# Fitting a nanobody to a PadR family regulator

The surface our nanobody covers spans helix, strand and loop, mixing charged side chains with nonpolar ones. It belongs to a PadR family transcriptional regulator from the TACK group.

Target sequence: MGTAYQRLVRKLTIENLWLYVMSILKKEPLYGYEIGEKIGKNFGFKPGKVTCYMVLYKLKSEGLITTKTVPGNSGGPQRKYYVITPEGEKALEKAKTFLRKLYQEL

Starting nanobody: EVQLLESGGGEVQPGGSLRLSCAASGSPIQIWYASWYRQAPGKQREWVSTIDYTGKTIYAESVKGRFTISRDNAKNTLYLQMSSLRAEDTAVYYCARGVDSSIRRESNYNYWGQGTLVTVKP

Here is the predicted structure of the unmutated complex.
């Protein structure tokens, strides 16, 4: 399982991927494959494609995000965008507040 | 990249009408909170109207009944139809889009156009 520190990093990143997904979507609506790449760019770790979509599915079922299907250009394939909801905005802010308090007390 | 470009400003007599357009590029306008703001000379920029990703429209009290926000998803364009214009409507009008449901707080909009001037002559 690795060192205690390595376990902490995994627990706070890949095993809580929803936080990073929500952070990315707070900036702009995106379709699914863009989210993993932007997490890599912004946070320095890249989730697996399957893991990212499982997290998106769960977040949608919890009402923290929704999807919007948009027609493709000139009859091309439709695109599904992921969009943060007001409930998702509140959940993200609550998590950030919790993490800030935790960081300051450790 | 996401860009916004306003057009349709100009001079008009009191009681007149104008339609402003905001051409969006990059991601589709219908998946954002899309808004019009305005800034009169020497004043703070103020919220005018929003259309959200569900299609719901909301207006500032000062323009309700006179202005209509709409969008054309196929053209990726946001509109503001202004009628019964008054001298106090003179301002630079900006379109903006963001993802935050706090639609009246301008700091919550991630992308802004450069503005188009509307002048209502006295």
């Amino acid at each position: 399982m690795g060192t205690a520190y390595q376990r902490l990093v995994r627990k706070l990143t890949i095993e809580n991927l929803w936080l990073y997904v929500m952070s990315i979507l707070k900036k702009e609506p995106l379709y699914g494959y863009e989210i993993g790449e932007k997490i890599g760019k912004n946070f320095g770790f890249k989730p697996g494609k399957v893991t990212c979509y499982m997290v998106l599915y769960k977040l949608k079922s919890e009402g923290l995000i929704t999807t919007k299907t948009v027609p493709g250009n000139s009859g091309g394939p439709q695109r599904k965008y992921y969009v943060i909801t007001p409930e998702g905005e509140k959940a993200l802010e609550k998590a950030k507040t919790f993490l800030r308090k935790l960081y300051q007390e450790l | 990249e996401v860009q916004l470009l306003e057009s349709g400003g100009g001079e008009v007599q009191p009681g007149g009408s104008l339609r402003l357009s905001c051409a969006a590029s990059g991601s589709p306008i219908q998946i954002w909170y899309a808004s019009w703001y305005r800034q009169a000379p020497g004043k703070q920029r103020e919220w005018v109207s929003t259309i959200d990703y569900t299609g719901k429209t909301i207006y500032a009290e000062s323009v309700k009944g006179r202005f209509t926000i709409s969008r054309d998803n196929a053209k990726n364009t946001l509109y503001l139809q202004m009628s019964s214009l008054r001298a106090e409507d003179t301002a630079v009008y900006y379109c903006a889009r963001g993802v935050d449901s706090s639609i009246r707080r301008e700091s919550n909009y991630n992308y802004w156009g450069q503005g188009t001037l509307v002048t209502v002559k006295p």

On the target, Pro29, Val70, Tyr81, Val83 and Pro86 offer places to pack, while Lys26, Lys27, Lys68, Glu28 and Glu89 supply charge. Numbering is sequential along each chain, with no antibody scheme. All structures and binding effects here are computed predictions, not laboratory measurements. Each round mutates the parent sequence, meaning the best design so far.

## Round 1: S27G and Y111Q

Problem: What do S27G and Y111Q do to predicted binding strength?

Solution: It is essentially unaffected, and the parent sequence stays. Binder position 27, in CDR1, has no lasting target contact as serine or glycine. In CDR3, Tyr111 only grazes target Glu28, and glutamine loses that touch. Binder Asn110 gains a hydrogen bond to the backbone of target Lys27, without evident net benefit.

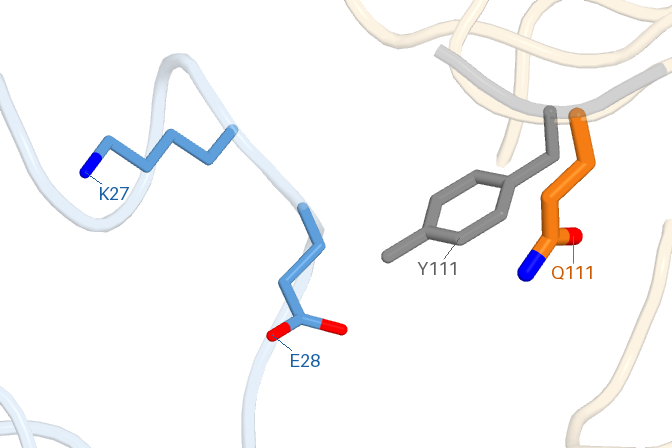
Y111Q near target Lys27 and Glu28, with the old side chain gray, the new one orange and target residues blue. Here and below, any dashes link polar atoms that lie close in one sampled model; the discussion ignores those that don't recur across predictions.

## Round 2: W32L and Y53L

Problem: Does the variant with W32L and Y53L retain, exceed or fall short of the parent sequence's predicted binding?

Solution: It falls far short. In the parent, CDR1 Trp32 rests against target Glu28 and Pro29, while CDR2 Tyr53 covers target Thr66 and Val83 and makes a backbone hydrogen bond to Lys68. The variant cannot be placed reliably. Leucine may lack the breadth of an aromatic ring, though we cannot tell which mutation is responsible.

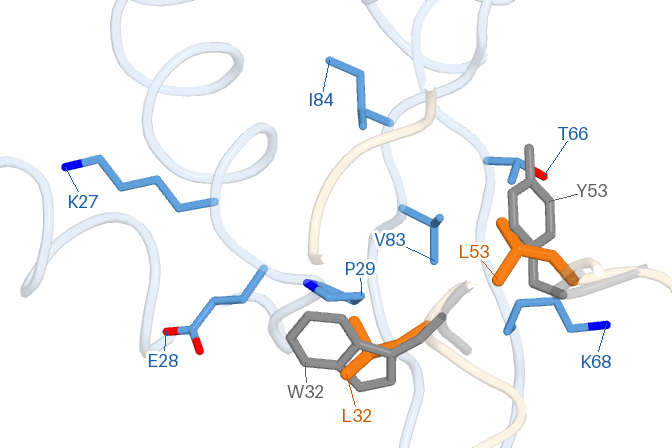
W32L and Y53L laid onto the parent's pose, near target Glu28, Pro29, Thr66, Lys68 and Val83.

## Round 3: Q30L

Problem: Would we expect Q30L to bind less well than the parent sequence?

Solution: Yes, much weaker binding is expected. Gln30 in CDR1 lies against target Val70, and with leucine no convincing complex emerges. Leucine would seem a natural partner for valine, so this contact does not explain the loss.

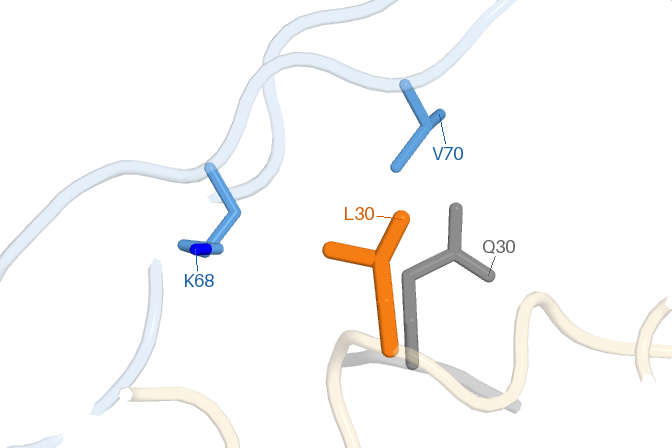
Q30L beside target Lys68 and Val70.

## Round 4: S101D and Y111R

Problem: Do S101D and Y111R together favor binding or disfavor it?

Solution: They strongly disfavor it in the prediction. Ser101 in CDR3 sits against target Pro86 and hydrogen-bonds to Glu89 through both backbone and side chain, whereas binder Tyr111 merely brushes target Glu28. The variant's placement is uncertain. Aspartate might repel Glu89, but the arginine could also contribute.

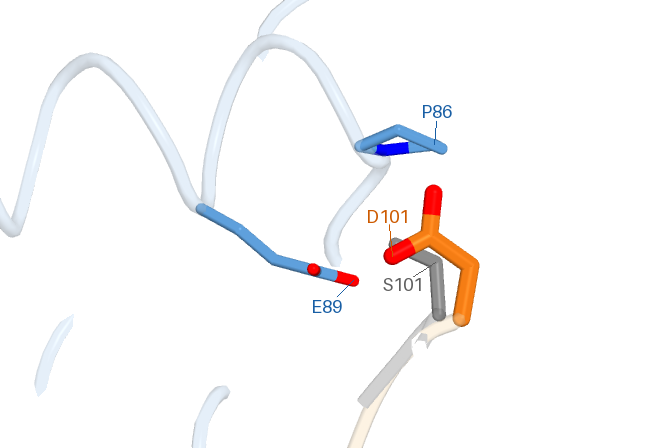
S101D laid onto the parent's pose, with target Pro86 and Glu89.

## Round 5: S101T

Problem: If we built S101T, would it outbind the parent sequence?

Solution: Probably not; it is predicted to fall far behind. Threonine keeps a hydroxyl like the one binder Ser101 offers target Glu89, yet yields no dependable binding arrangement. Its extra methyl group may crowd the space beside target Pro86, suggesting that size matters here.

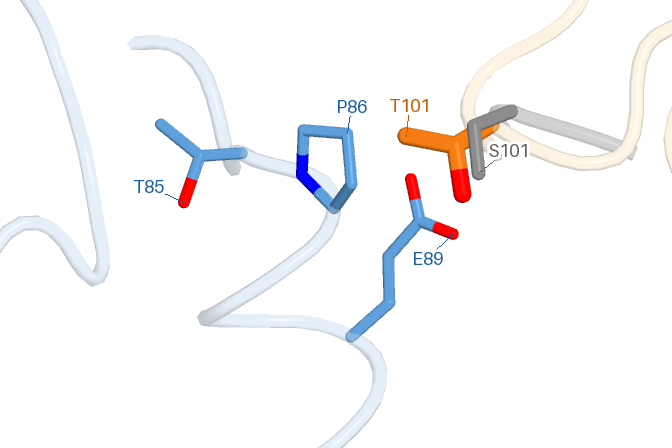
S101T superimposed on the parent's pose, with target Thr85, Pro86 and Glu89.

## Round 6: P28L

Problem: With P28L, would the binder hold the target more firmly?

Solution: No, far less firmly, by prediction. Pro28 in CDR1 nestles against target Val70 and Tyr81, while the leucine variant finds no clear seat. Proline both packs and restricts the backbone, so it may hold the loop in a suitable shape.

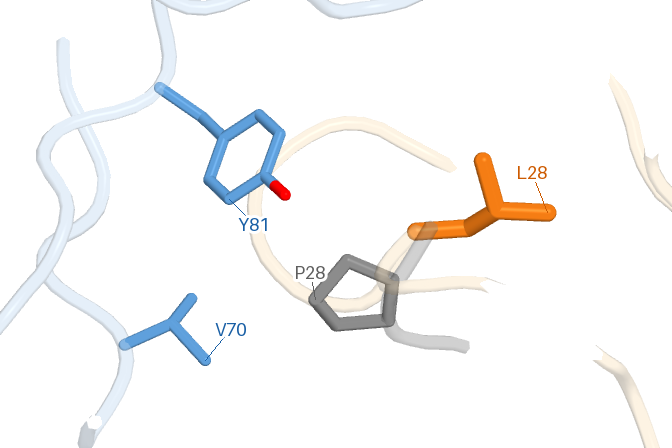
P28L laid onto the parent's pose, with target Val70 and Tyr81.

## Round 7: W32Y

Problem: How does W32Y affect binding strength?

Solution: Predicted strength increases, and W32Y joins the parent sequence. Like tryptophan, binder Tyr32 lies against target Glu28 and Pro29, but it adds a hydrogen bond to Glu28. Binder Arg97 also gains a salt bridge to that glutamate. A smaller ring bearing a hydroxyl plausibly suits this partly nonpolar, partly acidic spot.

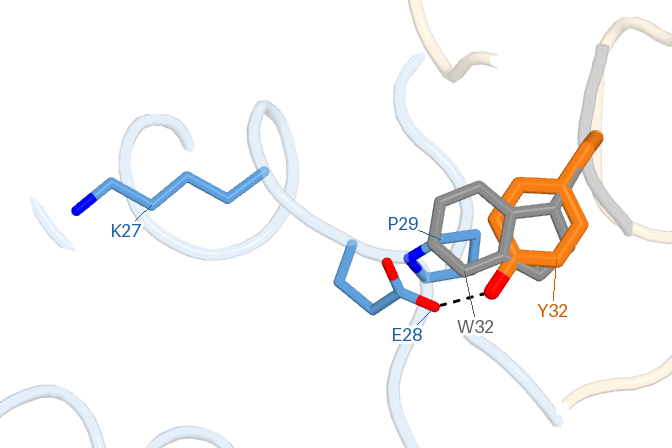
W32Y beside target Lys27, Glu28 and Pro29.

## Round 8: D100S

Problem: Does D100S match, exceed or fall short of the parent sequence in modelled binding?

Solution: It exceeds it and is carried forward. Asp100 in CDR3 forms a salt bridge with target Lys26 but sits close to the like charge of target Glu89. Serine gives up the bridge and hydrogen-bonds to Glu89. Turning that repulsion into a bond apparently outweighs the lost attraction.

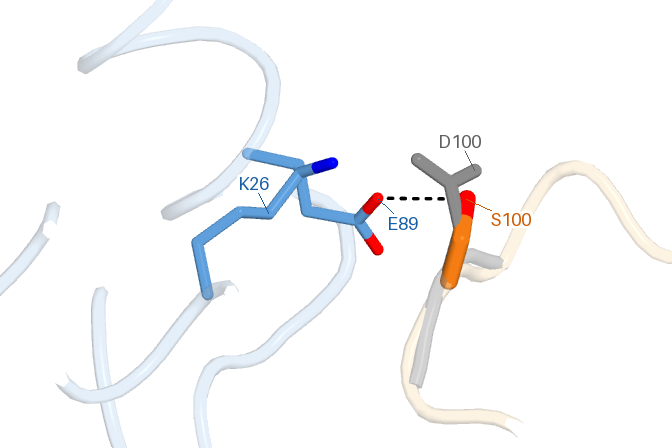
D100S with target Lys26 and Glu89.

## Round 9: A34M and T54D

Problem: Should we anticipate weaker binding with A34M and T54D?

Solution: No, better binding is predicted, and both enter the parent sequence. In CDR2, Thr54 makes no lasting contact, whereas Asp54 forms a salt bridge with target Lys68. Binder position 34, in CDR1, has no steady contact as alanine or methionine. The charge pair is a plausible explanation, but an indirect contribution from Met34 remains possible.

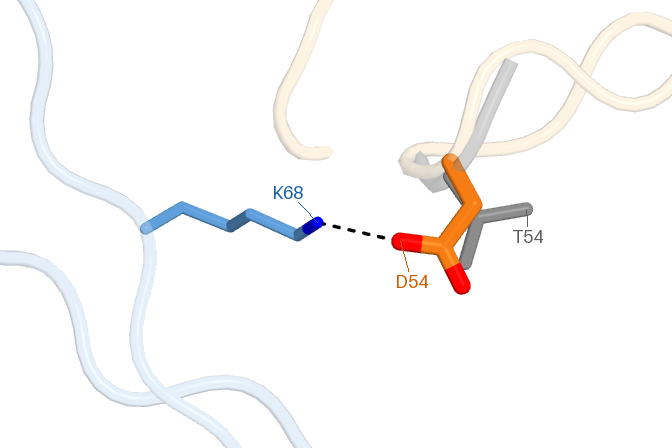
T54D beside target Lys68.

## Round 10: P28M

Problem: Does P28M help binding or hinder it?

Solution: It is predicted to hinder it greatly. Binder Met28 keeps proline's contact with target Val70 but loses Tyr81, and binder Val99 in CDR3 comes away from target Pro29. A change in another loop suggests that replacing proline disturbs how the nanobody sits.

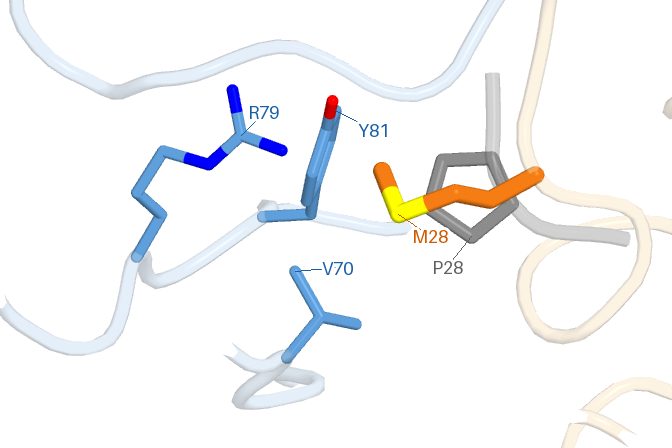
P28M with target Val70, Arg79 and Tyr81.

## Round 11: P28A and Y32D

Problem: If built, would a variant with P28A and Y32D beat the parent sequence?

Solution: Probably not; its computed binding is far poorer. It has no trustworthy placement to compare with the parent, where Pro28 meets target Val70 and Tyr81, and Tyr32 meets target Glu28 and Pro29. Alanine may loosen the loop, and aspartate trades a ring for negative charge near Glu28. Their effects cannot be separated here.

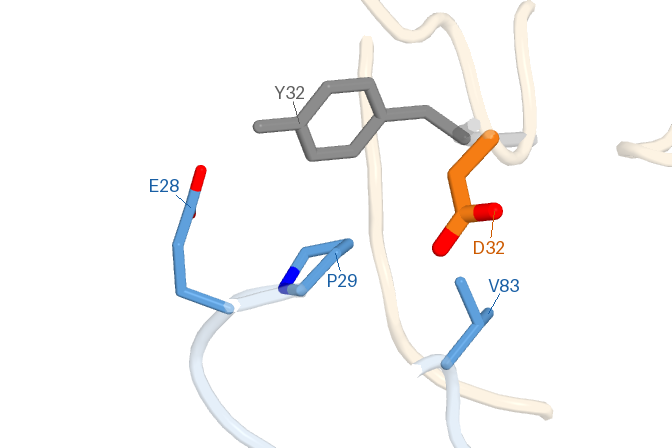
Y32D superimposed on the parent's pose, with target Glu28, Pro29 and Val83.

## Round 12: Q30Y

Problem: Would Q30Y give the binder a firmer grip?

Solution: No, the predicted grip is weaker. Binder Tyr30 leans on target Val70 just as glutamine does. The ring finds no new partner, and the contacts leave the decline unexplained.

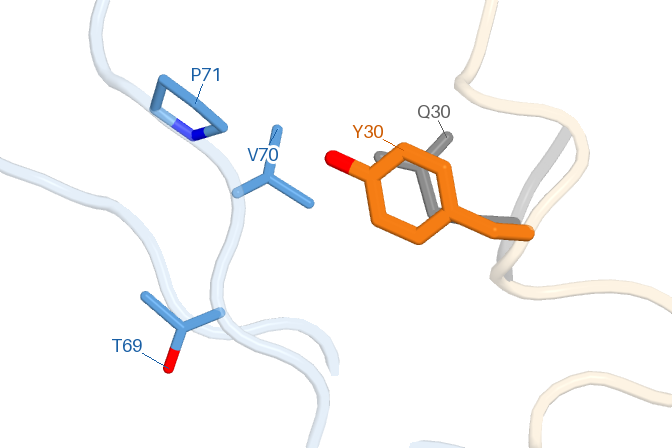
Q30Y beside target Thr69, Val70 and Pro71.

## Round 13: D54Y

Problem: What is the impact of D54Y on binding strength?

Solution: Predicted strength decreases. Binder Asp54's salt bridge with target Lys68 disappears, and tyrosine only skims target Thr66. Binder Tyr53 gains a hydrogen bond to the backbone of target Ile84, apparently too little to compensate. Since binder Met34 is unchanged, this supports a role for the aspartate itself.

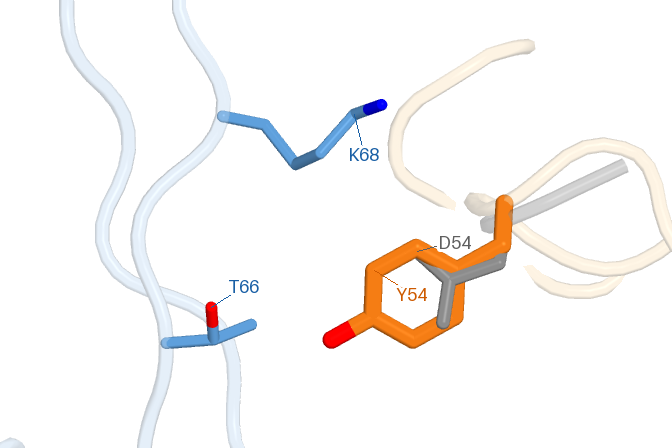
D54Y with target Thr66 and Lys68.

## Round 14: I31L and Y33I

Problem: With I31L and Y33I, is predicted binding level with, above or below that of the parent sequence?

Solution: Far below. In CDR1, Ile31 fits against target Pro29 and Tyr81, while Tyr33 lightly touches target Pro86 and Glu89. The variant settles into no credible complex. Leucine's different branching may spoil the fit, or the lost ring may support the loop; either or both could matter.

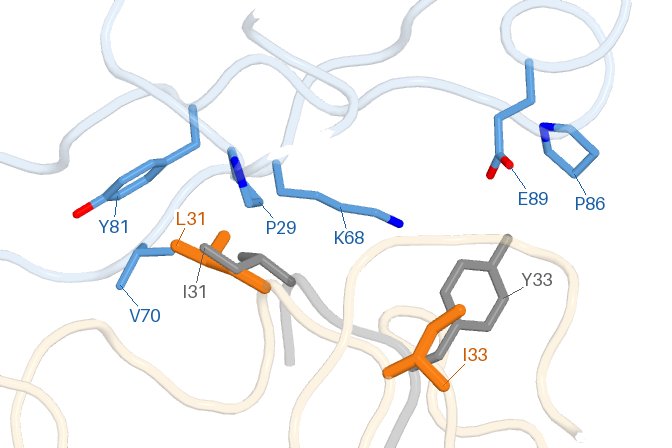
I31L and Y33I with target Pro29, Tyr81, Pro86 and Glu89.

## Round 15: P28L and D54Q

Problem: Would we expect P28L with D54Q to bind less well than the parent sequence?

Solution: Yes, far weaker binding is expected. Binder Leu28 still reaches target Val70 and Tyr81, but binder Val99 loses target Pro29, as with P28M. Gln54 forfeits the salt bridge to target Lys68, and binder Arg71 now lies near that like charge. Altered seating and poorer charge pairing may both contribute.

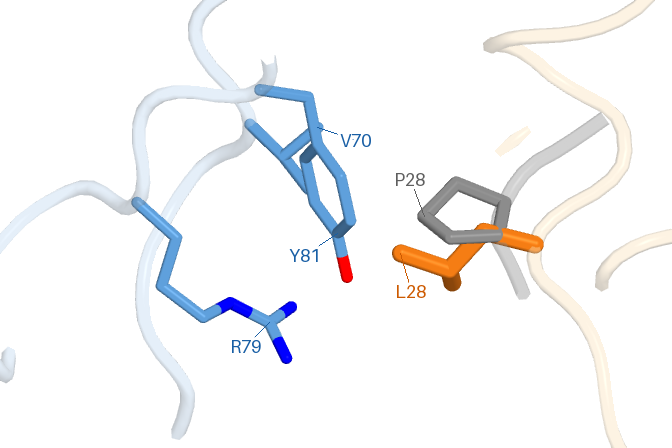
P28L with target Val70, Arg79 and Tyr81.

## Round 16: Q30W

Problem: Does Q30W favor binding or disfavor it?

Solution: The prediction strongly disfavors it. Binder Trp30 keeps glutamine's contact with target Val70, so the contacts offer no explanation. With leucine and tyrosine also losing, we can infer that a flexible, polar side chain may suit this position.

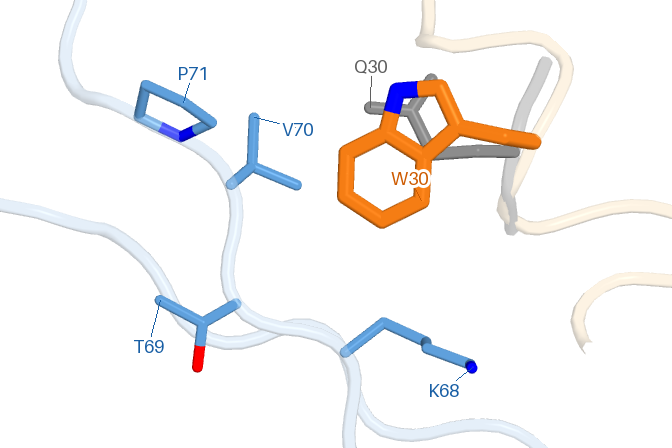
Q30W beside target Lys68, Thr69, Val70 and Pro71.

## The resulting design

The best design is the parent sequence from round 9, carrying W32Y, A34M, T54D and D100S. Its predicted binding is far better than the starting nanobody's, with moderate confidence in the modelled interface.

Final sequence: EVQLLESGGGEVQPGGSLRLSCAASGSPIQIYYMSWYRQAPGKQREWVSTIDYDGKTIYAESVKGRFTISRDNAKNTLYLQMSSLRAEDTAVYYCARGVSSSIRRESNYNYWGQGTLVTVKP

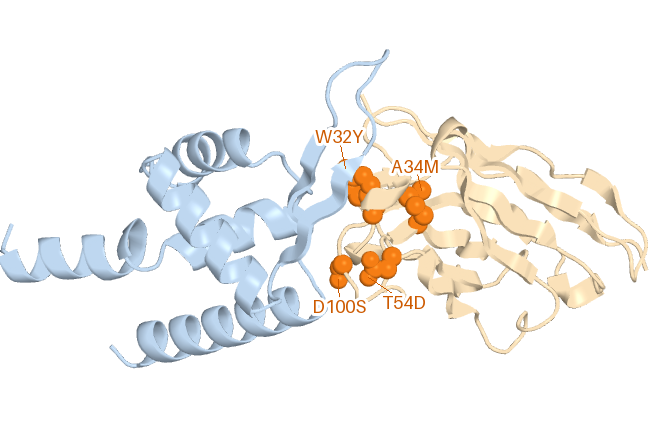
The whole final complex, with the target pale blue, the binder pale orange and side chains that differ from the start as orange spheres.

## What does this target want from a binder?

In CDR1, the predictions favor proline at 28 against target Val70 and Tyr81, glutamine at 30 beside Val70, and tyrosine at 32 to cover target Pro29 and hydrogen-bond to Glu28. Binder Ile31 and Tyr53 supply further packing, though neither is tested alone.

Around that packing, they favor complementary polar groups: an acid at binder position 54 facing target Lys68, and small, neutral hydroxyl side chains at 100 and 101 facing target Glu89. Binder Arg97 pairs with target Glu28, and Val99 rests on target Lys27 and Pro29, but neither is varied.

The predictions argue against replacing binder Pro28, putting leucine or a large aromatic at 30, enlarging Ser101, or keeping an acid at 100, where a salt bridge comes with a like-charged neighbor.